The site on this BolA-like protein posed a problem of mixed chemistry. A largely helical patch of nonpolar side chains lay among acids and lysines, so an antibody Fv had to cover the patch without burying charges unpaired. The structures described here were predicted, and every binding outcome was inferred from them without measurement.

Target sequence: MGVVSEESVRKCLNEALKPSHLEITDFSDGCGNKYNILVVSEKFDGLSTLESHRLVQKALGDKFDHIHALSINTYTLEKWKNKSK

Starting Fv: VH: DVQLQESGPSLVKPSQTLSLTCSVTGDSFSTKYWSWIRKFPGNRLEYMGFVNYSGSANYNPSLKSRISITRDTSKNQYYLDLNSVTTEDTATYYCANYRGDYWGQGTLVTVSA VL: DIVLTQSPATLSVTPGNSVSLSCRASQSVQFDLHWYQQKSHESPRLLIKYIDMLESGIPSRFSGSGSGTDFTLSINSVETEDFGMYFCQQSYQDPNTFGGGTKLEIK

Folding the sequences together gives this model.
């Protein structure tokens, strides 16, 4: 009952953060316990890394409590463009 | 640090166009969104719209037929044009960045015959 | 447009007491709810972003809470410099909208 599906994670992140780019990697072999999230959103503009990660946690809501391992990478549009060079 | 300052006329006649300039110093203009907000008598705030770094603008639908927000990156300025003004457009006009952590001092514009 | 309803319209308080200001949205704004202070003859000042994130330089006596449609700004031990207008703002749906404000005044 602690399974958090990738689809449910994607839905709540899309609704709350309106990302221009979103990558979700499931490391939990389908058990829903371990995710790597890369999210690009204008909502991160002017936020510290800590603040940006708190927005991702807010977007996940109760699902956050059922994820055992979560790696978060957040980008503004500017930072994302600069990374790709 | 970042500073914004409005400039333009303080008095405009009905049916004319209200034109204001916001000058920005101390910030990267290239990646930010820049807004116009006005405060009516009686302390009501209205978000008029914003322009992004590429020059695309988003307008409050209540103003869409009358409003234009543009920018000039070489001058570090962005502009408000509000057409066909009436006395109901009398307000203090502010420029601010989109996130709202930097505001100009505001300029009172009175629309009167 | 998303309507933000602030209550009370006016709140009278003796310095040193604590207060809570309400902002209710006509539909969910997720966490895109921000609080501003505006003192007489000054520009608005961002106090709190995204419900509960205190803006740099704002005293810790200010805090925010809520979710979805129901939000609260709390001021613990009001100081004389805190009197003025308080506005909530949503940035979830265009156009951005502000609440009608709460005037905080000395009792």
């Amino acid at each position: 009952m602690g399974v958090v599906s990738e689809e449910s994670v994607r839905k709540c992140l899309n609704e709350a953060l309106k990302p221009s780019h979103l990558e979700i990697t499931d490391f939990s072999d389908g058990c829903g316990n371990k995710y790597n999230i890369l999210v690009v959103s204008e909502k991160f503009d002017g936020l510290s890394t800590l603040e940006s990660h708190r927005l991702v946690q807010k977007a996940l809501g109760d699902k956050f409590d059922h994820i055992h391992a979560l790696s978060i990478n957040t980008y503004t549009l500017e930072k994302w463009k600069n990374k790709s060079k | 640090d970042v500073q914004l300052q409005e400039s333009g006329p303080s008095l405009v006649k009905p049916s004319q166009t209200l034109s204001l300039t916001c000058s920005v110093t101390g910030d990267s203009f290239s990646t930010k969104y820049w807004s116009w907000i006005r405060k009516f008598p009686g302390n009501r705030l209205e978000y008029m719209g914003f322009v992004n770094y590429s020059g695309s603008a988003n307008y409050n639908p209540s103003l869409k037929s009358r409003i234009s927000i543009t920018r000039d990156t070489s001058k570090n300025q962005y502009y408000l044009d509000l057409n066909s003004v009436t006395t109901e457009d009398t307000a203090t006009y502010y420029c601010a960045n989109y996130r709202g952590d930097y505001w100009g001092q505001g300029t009172l514009v009175t629309v009167s015959a | 447009d998303i309507v933000l309803t602030q209550s009370p319209a006016t709140l009278s308080v003796t310095p040193g007491n604590s207060v809570s200001l309400s902002c209710r949205a006509s539909q969910s704004v997720q966490f895109d709810l921000h609080w501003y202070q505006q003192k007489s003859h000054e520009s608005p000042r961002l106090l709190i972003k995204y419900i509960d994130m205190l803006e740099s330089g704002i005293p810790s006596r200010f805090s925010g809470s809520g979710s979805g449609t129901d939000f609260t700004l709390s001021i613990n031990s009001v100081e004389t410099e805190d009197f003025g207008m308080y506005f909530c703002q949503q940035s979830y749906q265009d156009p951005n909208t502000f609440g009608g404000g709460t005037k905080l005044e000395i009792k």

Antibody residues carry the prefix H: or L: and are numbered sequentially along each chain; unprefixed residues belong to the target. Each variant was built on, and compared with, the best design so far, termed the incumbent.

Computationally, the variant carrying L:F31W/L:Y92L bound far less favorably than the starting design. L:Phe31, in CDR-L1, had packed against Ala16, Leu17, Leu55, Lys58 and Ala59, while L:Tyr92, in CDR-L3, had lain against Lys18 and hydrogen-bonded to the Glu15 backbone. The variant could not be placed reliably, so crowding by tryptophan remained only a possible cause.

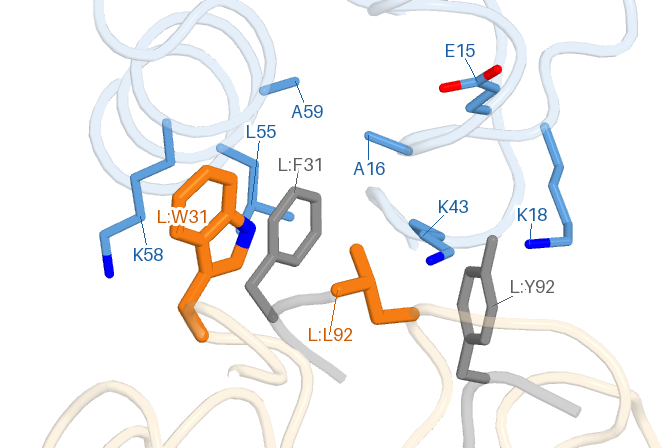
L:F31W/L:Y92L near target Ala16, Lys18 and Leu55, with old side chains gray, new ones orange and target residues blue. Throughout, dashed lines are the polar contacts of just the one model drawn; the text goes by what most predictions agree on, which may be fewer bonds.

The main effect of H:Y53L/L:Y50H was a severe weakening of the predicted interaction, again leaving the complex uncertain. H:Tyr53, in CDR-H2, had only grazed Lys81, whereas L:Tyr50, in CDR-L2, had covered Leu47 and Leu55 and hydrogen-bonded to the Lys43 backbone. A smaller, more polar ring may have suited those leucines poorly.

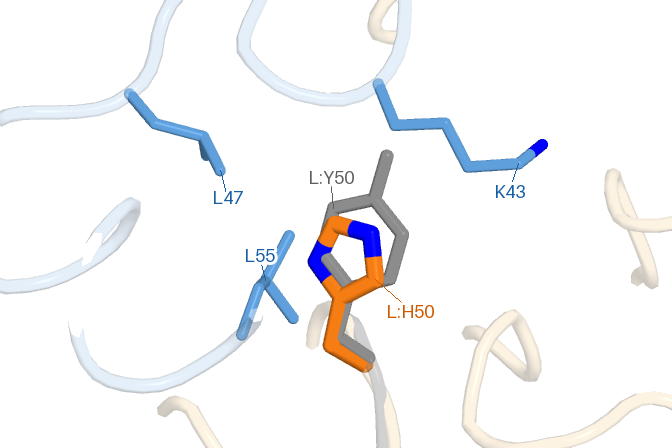
L:Y50H with target Lys43, Leu47 and Leu55.

When H:R99H/L:Q30I was tried, modelled binding rose, and this variant became the incumbent. In CDR-H3, arginine had hydrogen-bonded to the Asp45 backbone and rested on Gly46; histidine packed against Asp45 instead. In CDR-L1, isoleucine settled onto Glu15 and Ala16, which glutamine had scarcely reached. The added nonpolar contact plausibly helped, although either mutation could have supplied the gain.

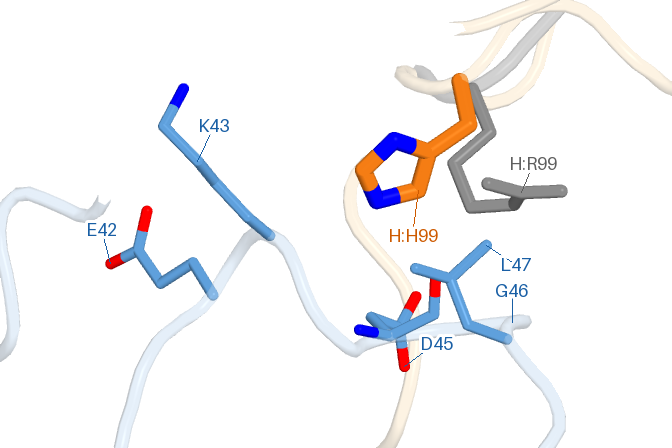
H:R99H with target Glu42, Asp45 and Gly46.

With H:Y33L/L:I30L/L:Y92K, predicted binding went down. H:Leu33, in CDR-H1, lost the tyrosine's hydrogen bond and most of its packing with Glu42. L:Leu30 made no lasting contact where isoleucine had met Glu15 and Ala16, and L:Lys92 gave up close contact with the like-charged Lys18. All three positions loosened, so none could be singled out.

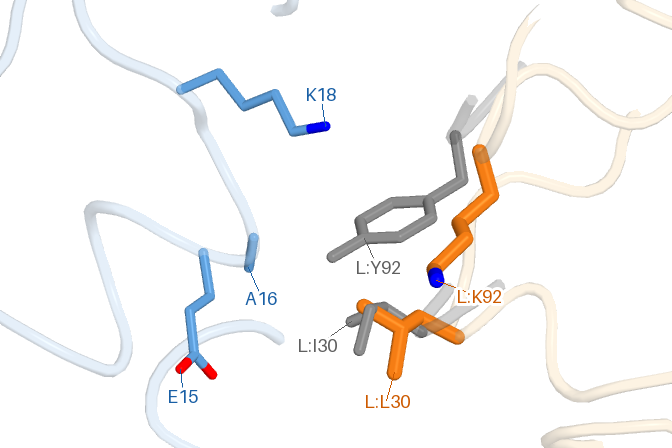
L:Y92K/L:I30L with target Glu15, Ala16 and Lys18.

The L:Y50F variant brought neither gain nor loss in computed binding and was not retained. Phenylalanine covered Leu47 and Leu55 as tyrosine did, suggesting that the ring mattered here and the hydroxyl was dispensable.

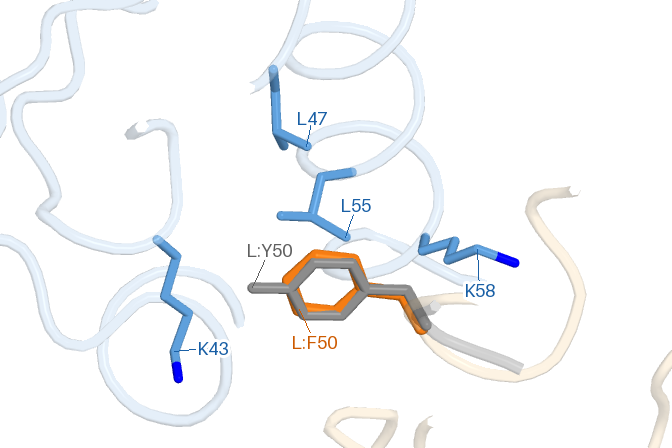
L:Y50F with target Lys43, Leu47 and Leu55.

In the calculations, H:Y53I/L:Y50K compared very unfavorably with the incumbent, and no dependable binding mode emerged. In the incumbent, H:Tyr53 packed on Leu77 and Lys81 and hydrogen-bonded to the latter, while L:Tyr50 covered Leu47 and Leu55. Placing a charge against these leucines was probably costly, though the heavy-chain mutation may have contributed.

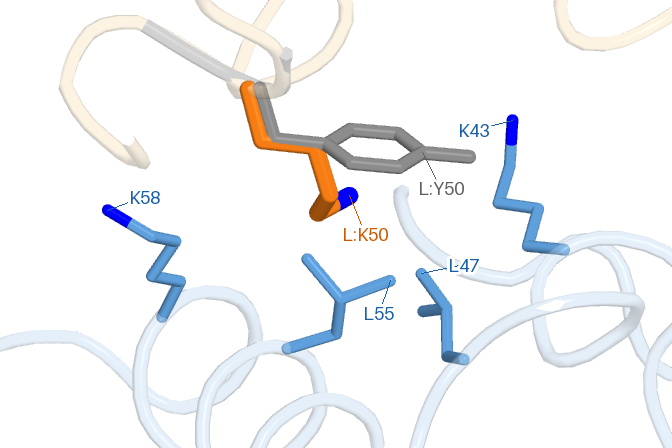
L:Y50K, laid onto the earlier design's pose, with target Lys43, Leu47 and Leu55.

The single mutation H:Y53M strengthened the predicted interaction and was carried forward. Methionine kept the packing on Leu77 but relinquished Lys81. Elsewhere, H:Ser28 gained a hydrogen bond to Glu78, H:His99 gained one to Glu42, and H:Lys32 packed on Asp45. The flexible side chain may have let the heavy chain settle against these acids. Leucine and isoleucine had been tested here only alongside L:Tyr50 mutations, so their own merit was unknown.

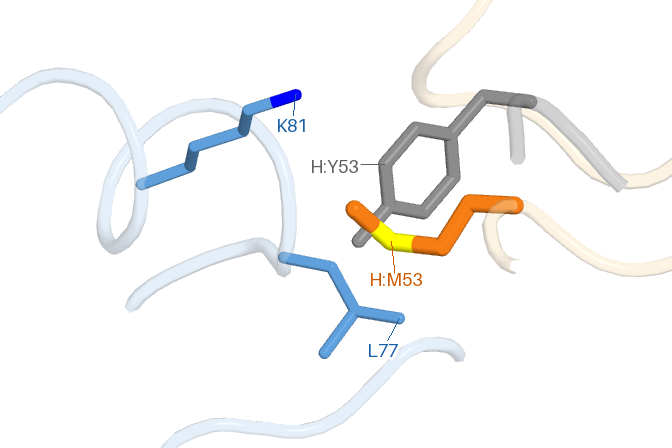
H:Y53M with target Leu77 and Lys81.

On introducing H:K32R/L:M53I, modelled binding held steady, and the incumbent stood. H:Arg32 preserved the lysine's salt bridge to Asp45 but not that to Glu78. L:Ile53 touched Leu47 and Glu51, where methionine had spanned Glu51, Arg54, Leu55 and Lys58, and the bridge from framework L:Lys49 to Glu51 disappeared. The contacts did not explain why these losses were tolerated.

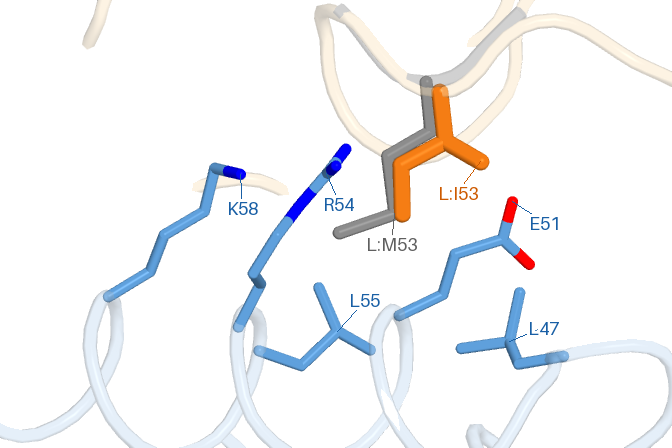
L:M53I with target Leu47, Glu51, Arg54 and Leu55.

For H:S28N/L:D52P/L:Y92S, predicted binding fell steeply. H:Asn28 still hydrogen-bonded to Glu78, but L:Pro52 forfeited the aspartate's salt bridge to Lys58, and L:Ser92 kept the backbone hydrogen bond to Lys18 without the ring's packing. Several other contacts lapsed, including that of L:Phe31 with Leu17, consistent with proline disturbing CDR-L2, although its role was not isolated.

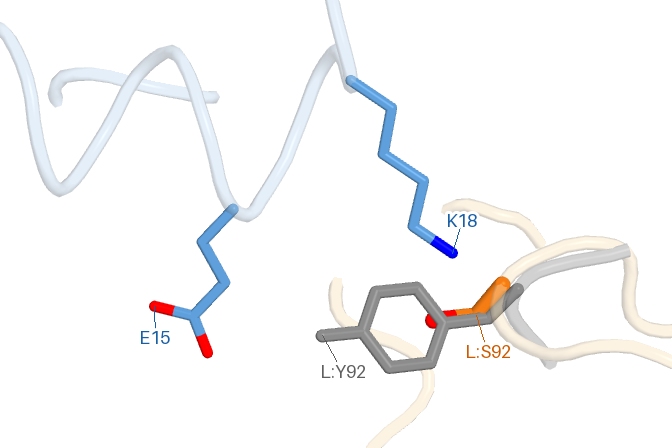
L:Y92S with target Glu15 and Lys18.

The L:F31I/L:D32N variant was predicted to bind much worse and was discarded. Isoleucine retained most of the phenylalanine's partners but no longer reached Leu17. Asparagine replaced the salt bridge to Lys43 with hydrogen bonds to Lys43 and the Ala16 backbone, while L:Tyr50 lost Leu47. Neutral hydrogen bonds apparently could not compensate for reduced packing and a missing charge.

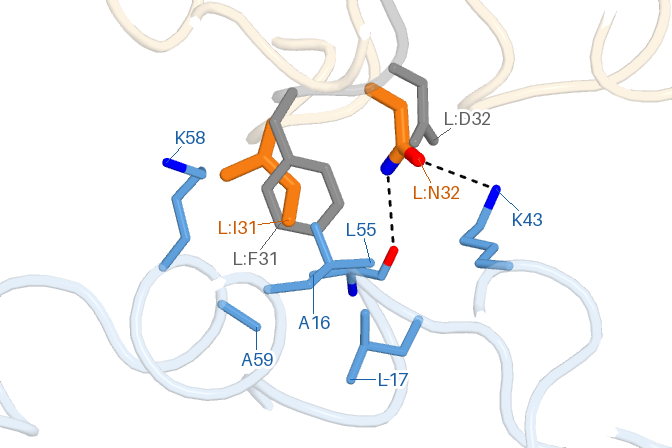
L:F31I/L:D32N with target Ala16, Leu17, Lys43 and Leu55.

Computationally, the Fv bearing L:Y92W bound less favorably than the incumbent. Tryptophan maintained the contacts with Lys18 and extended onto Ala16, but L:Ile30 lost both Glu15 and Ala16. The larger ring seemed to win its new contact by displacing a neighbor.

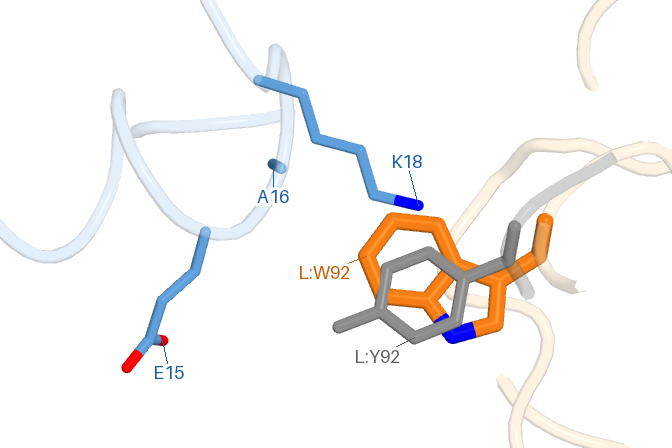
L:Y92W with target Glu15, Ala16 and Lys18.

The effect of H:H99R/L:Y92L was to weaken the predicted interaction. Histidine by then hydrogen-bonded to the side chain and backbone of Glu42 and packed on Glu42, Lys43 and Asp45; arginine returned to the Asp45 backbone and Gly46, forming no salt bridge despite the nearby acids. L:Leu92 kept only the backbone hydrogen bond to Lys18, and L:Ile30 lost Glu15. Either mutation could have been responsible.

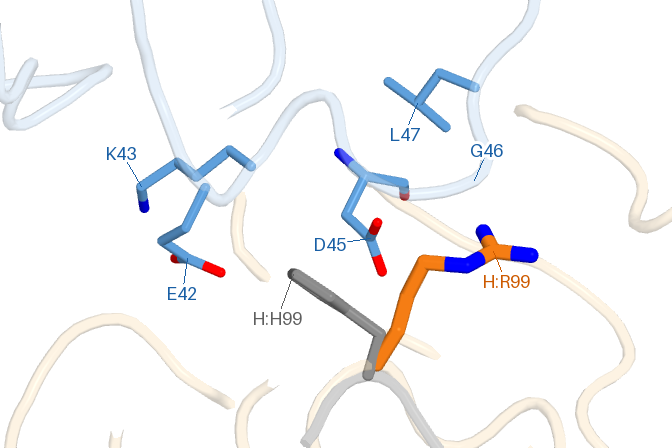
H:H99R with target Glu42, Lys43, Asp45 and Gly46.

When H:H99R/L:F31I was tried, modelled binding dropped sharply. Arginine abandoned Glu42 and merely brushed Asp45, Gly46 and Leu47, while isoleucine missed Leu17 and Ala59. H:Ser28 and H:Lys32 also lost their bonds to Glu78. Both variants containing L:Ile31 had thus fared very poorly, suggesting a need for the phenyl ring, though neither tested it alone.

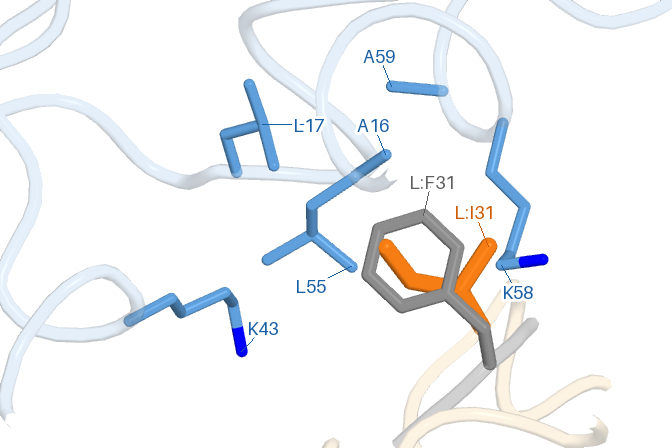
L:F31I with target Ala16, Leu17, Leu55 and Ala59.

With H:T31L/H:Y33Q/L:S91F, predicted binding went up, giving a new incumbent. H:Leu31 extended the threonine's packing on Glu78 to Lys81, perhaps exploiting the aliphatic stems of both side chains. However, H:Gln33 gave up the tyrosine's packing on Glu42 and Leu77, L:Phe91 remained as marginal to Lys43 as serine had been, and H:His99 lost several contacts. The contacts therefore explained the gain only in part.

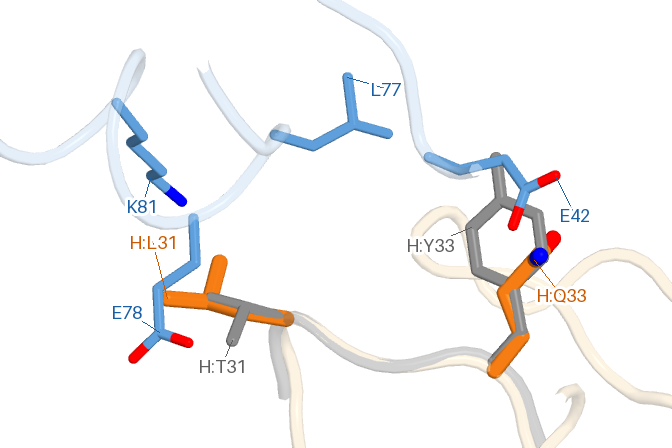
H:T31L/H:Y33Q with target Glu42, Leu77, Glu78 and Lys81.

The H:S28T variant offered no computed advantage or penalty and was not adopted. Threonine kept the hydrogen bond to Glu78 and added packing there, but H:Lys32 lost its salt bridge to Asp45, possibly cancelling the benefit.

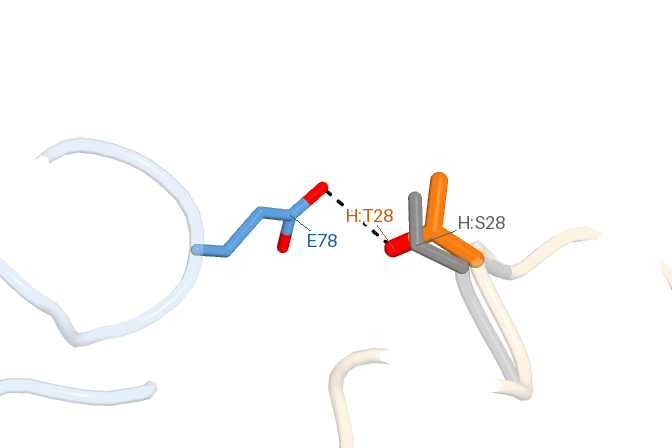
H:S28T with target Glu78.

The best design overall combined H:T31L/H:Y33Q/H:Y53M/H:R99H with L:Q30I/L:S91F. It had a confidently modelled interface and was predicted to bind far better than the starting Fv.

Final Fv: VH: DVQLQESGPSLVKPSQTLSLTCSVTGDSFSLKQWSWIRKFPGNRLEYMGFVNMSGSANYNPSLKSRISITRDTSKNQYYLDLNSVTTEDTATYYCANYHGDYWGQGTLVTVSA VL: DIVLTQSPATLSVTPGNSVSLSCRASQSVIFDLHWYQQKSHESPRLLIKYIDMLESGIPSRFSGSGSGTDFTLSINSVETEDFGMYFCQQFYQDPNTFGGGTKLEIK

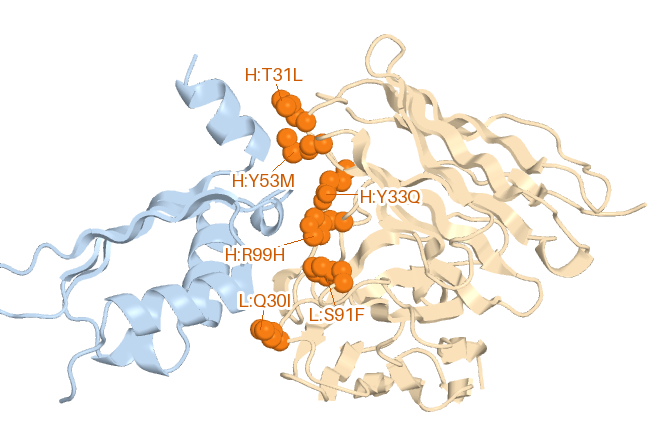
The final complex, with the target pale blue, the binder pale orange and side chains differing from the start as orange spheres.

Taken together, the predictions favored an aromatic core on the light chain: L:Phe31 against Ala16, Leu17, Leu55 and Ala59, tyrosine or phenylalanine at L:50 over Leu47 and Leu55, and L:Tyr92 along Lys18. Around it, the favored design paired opposite charges, L:Asp32 with Lys43, L:Asp52 with Lys58, L:Lys49 with Glu51, and H:Lys32 with Asp45 and Glu78. It placed nonpolar side chains at the margins, L:Ile30 on Ala16, H:Leu31 on Glu78 and Lys81, and H:Met53 on Leu77, while H:His99 and a small hydroxyl residue at H:28 hydrogen-bonded to Glu42 and Glu78, respectively. The predictions disfavored tryptophan at L:92 and, on the weaker evidence of combined mutations, resizing L:Phe31, putting histidine or lysine at L:50, shrinking L:Tyr92, restoring arginine at H:99, or removing the aspartates that faced the target's lysines.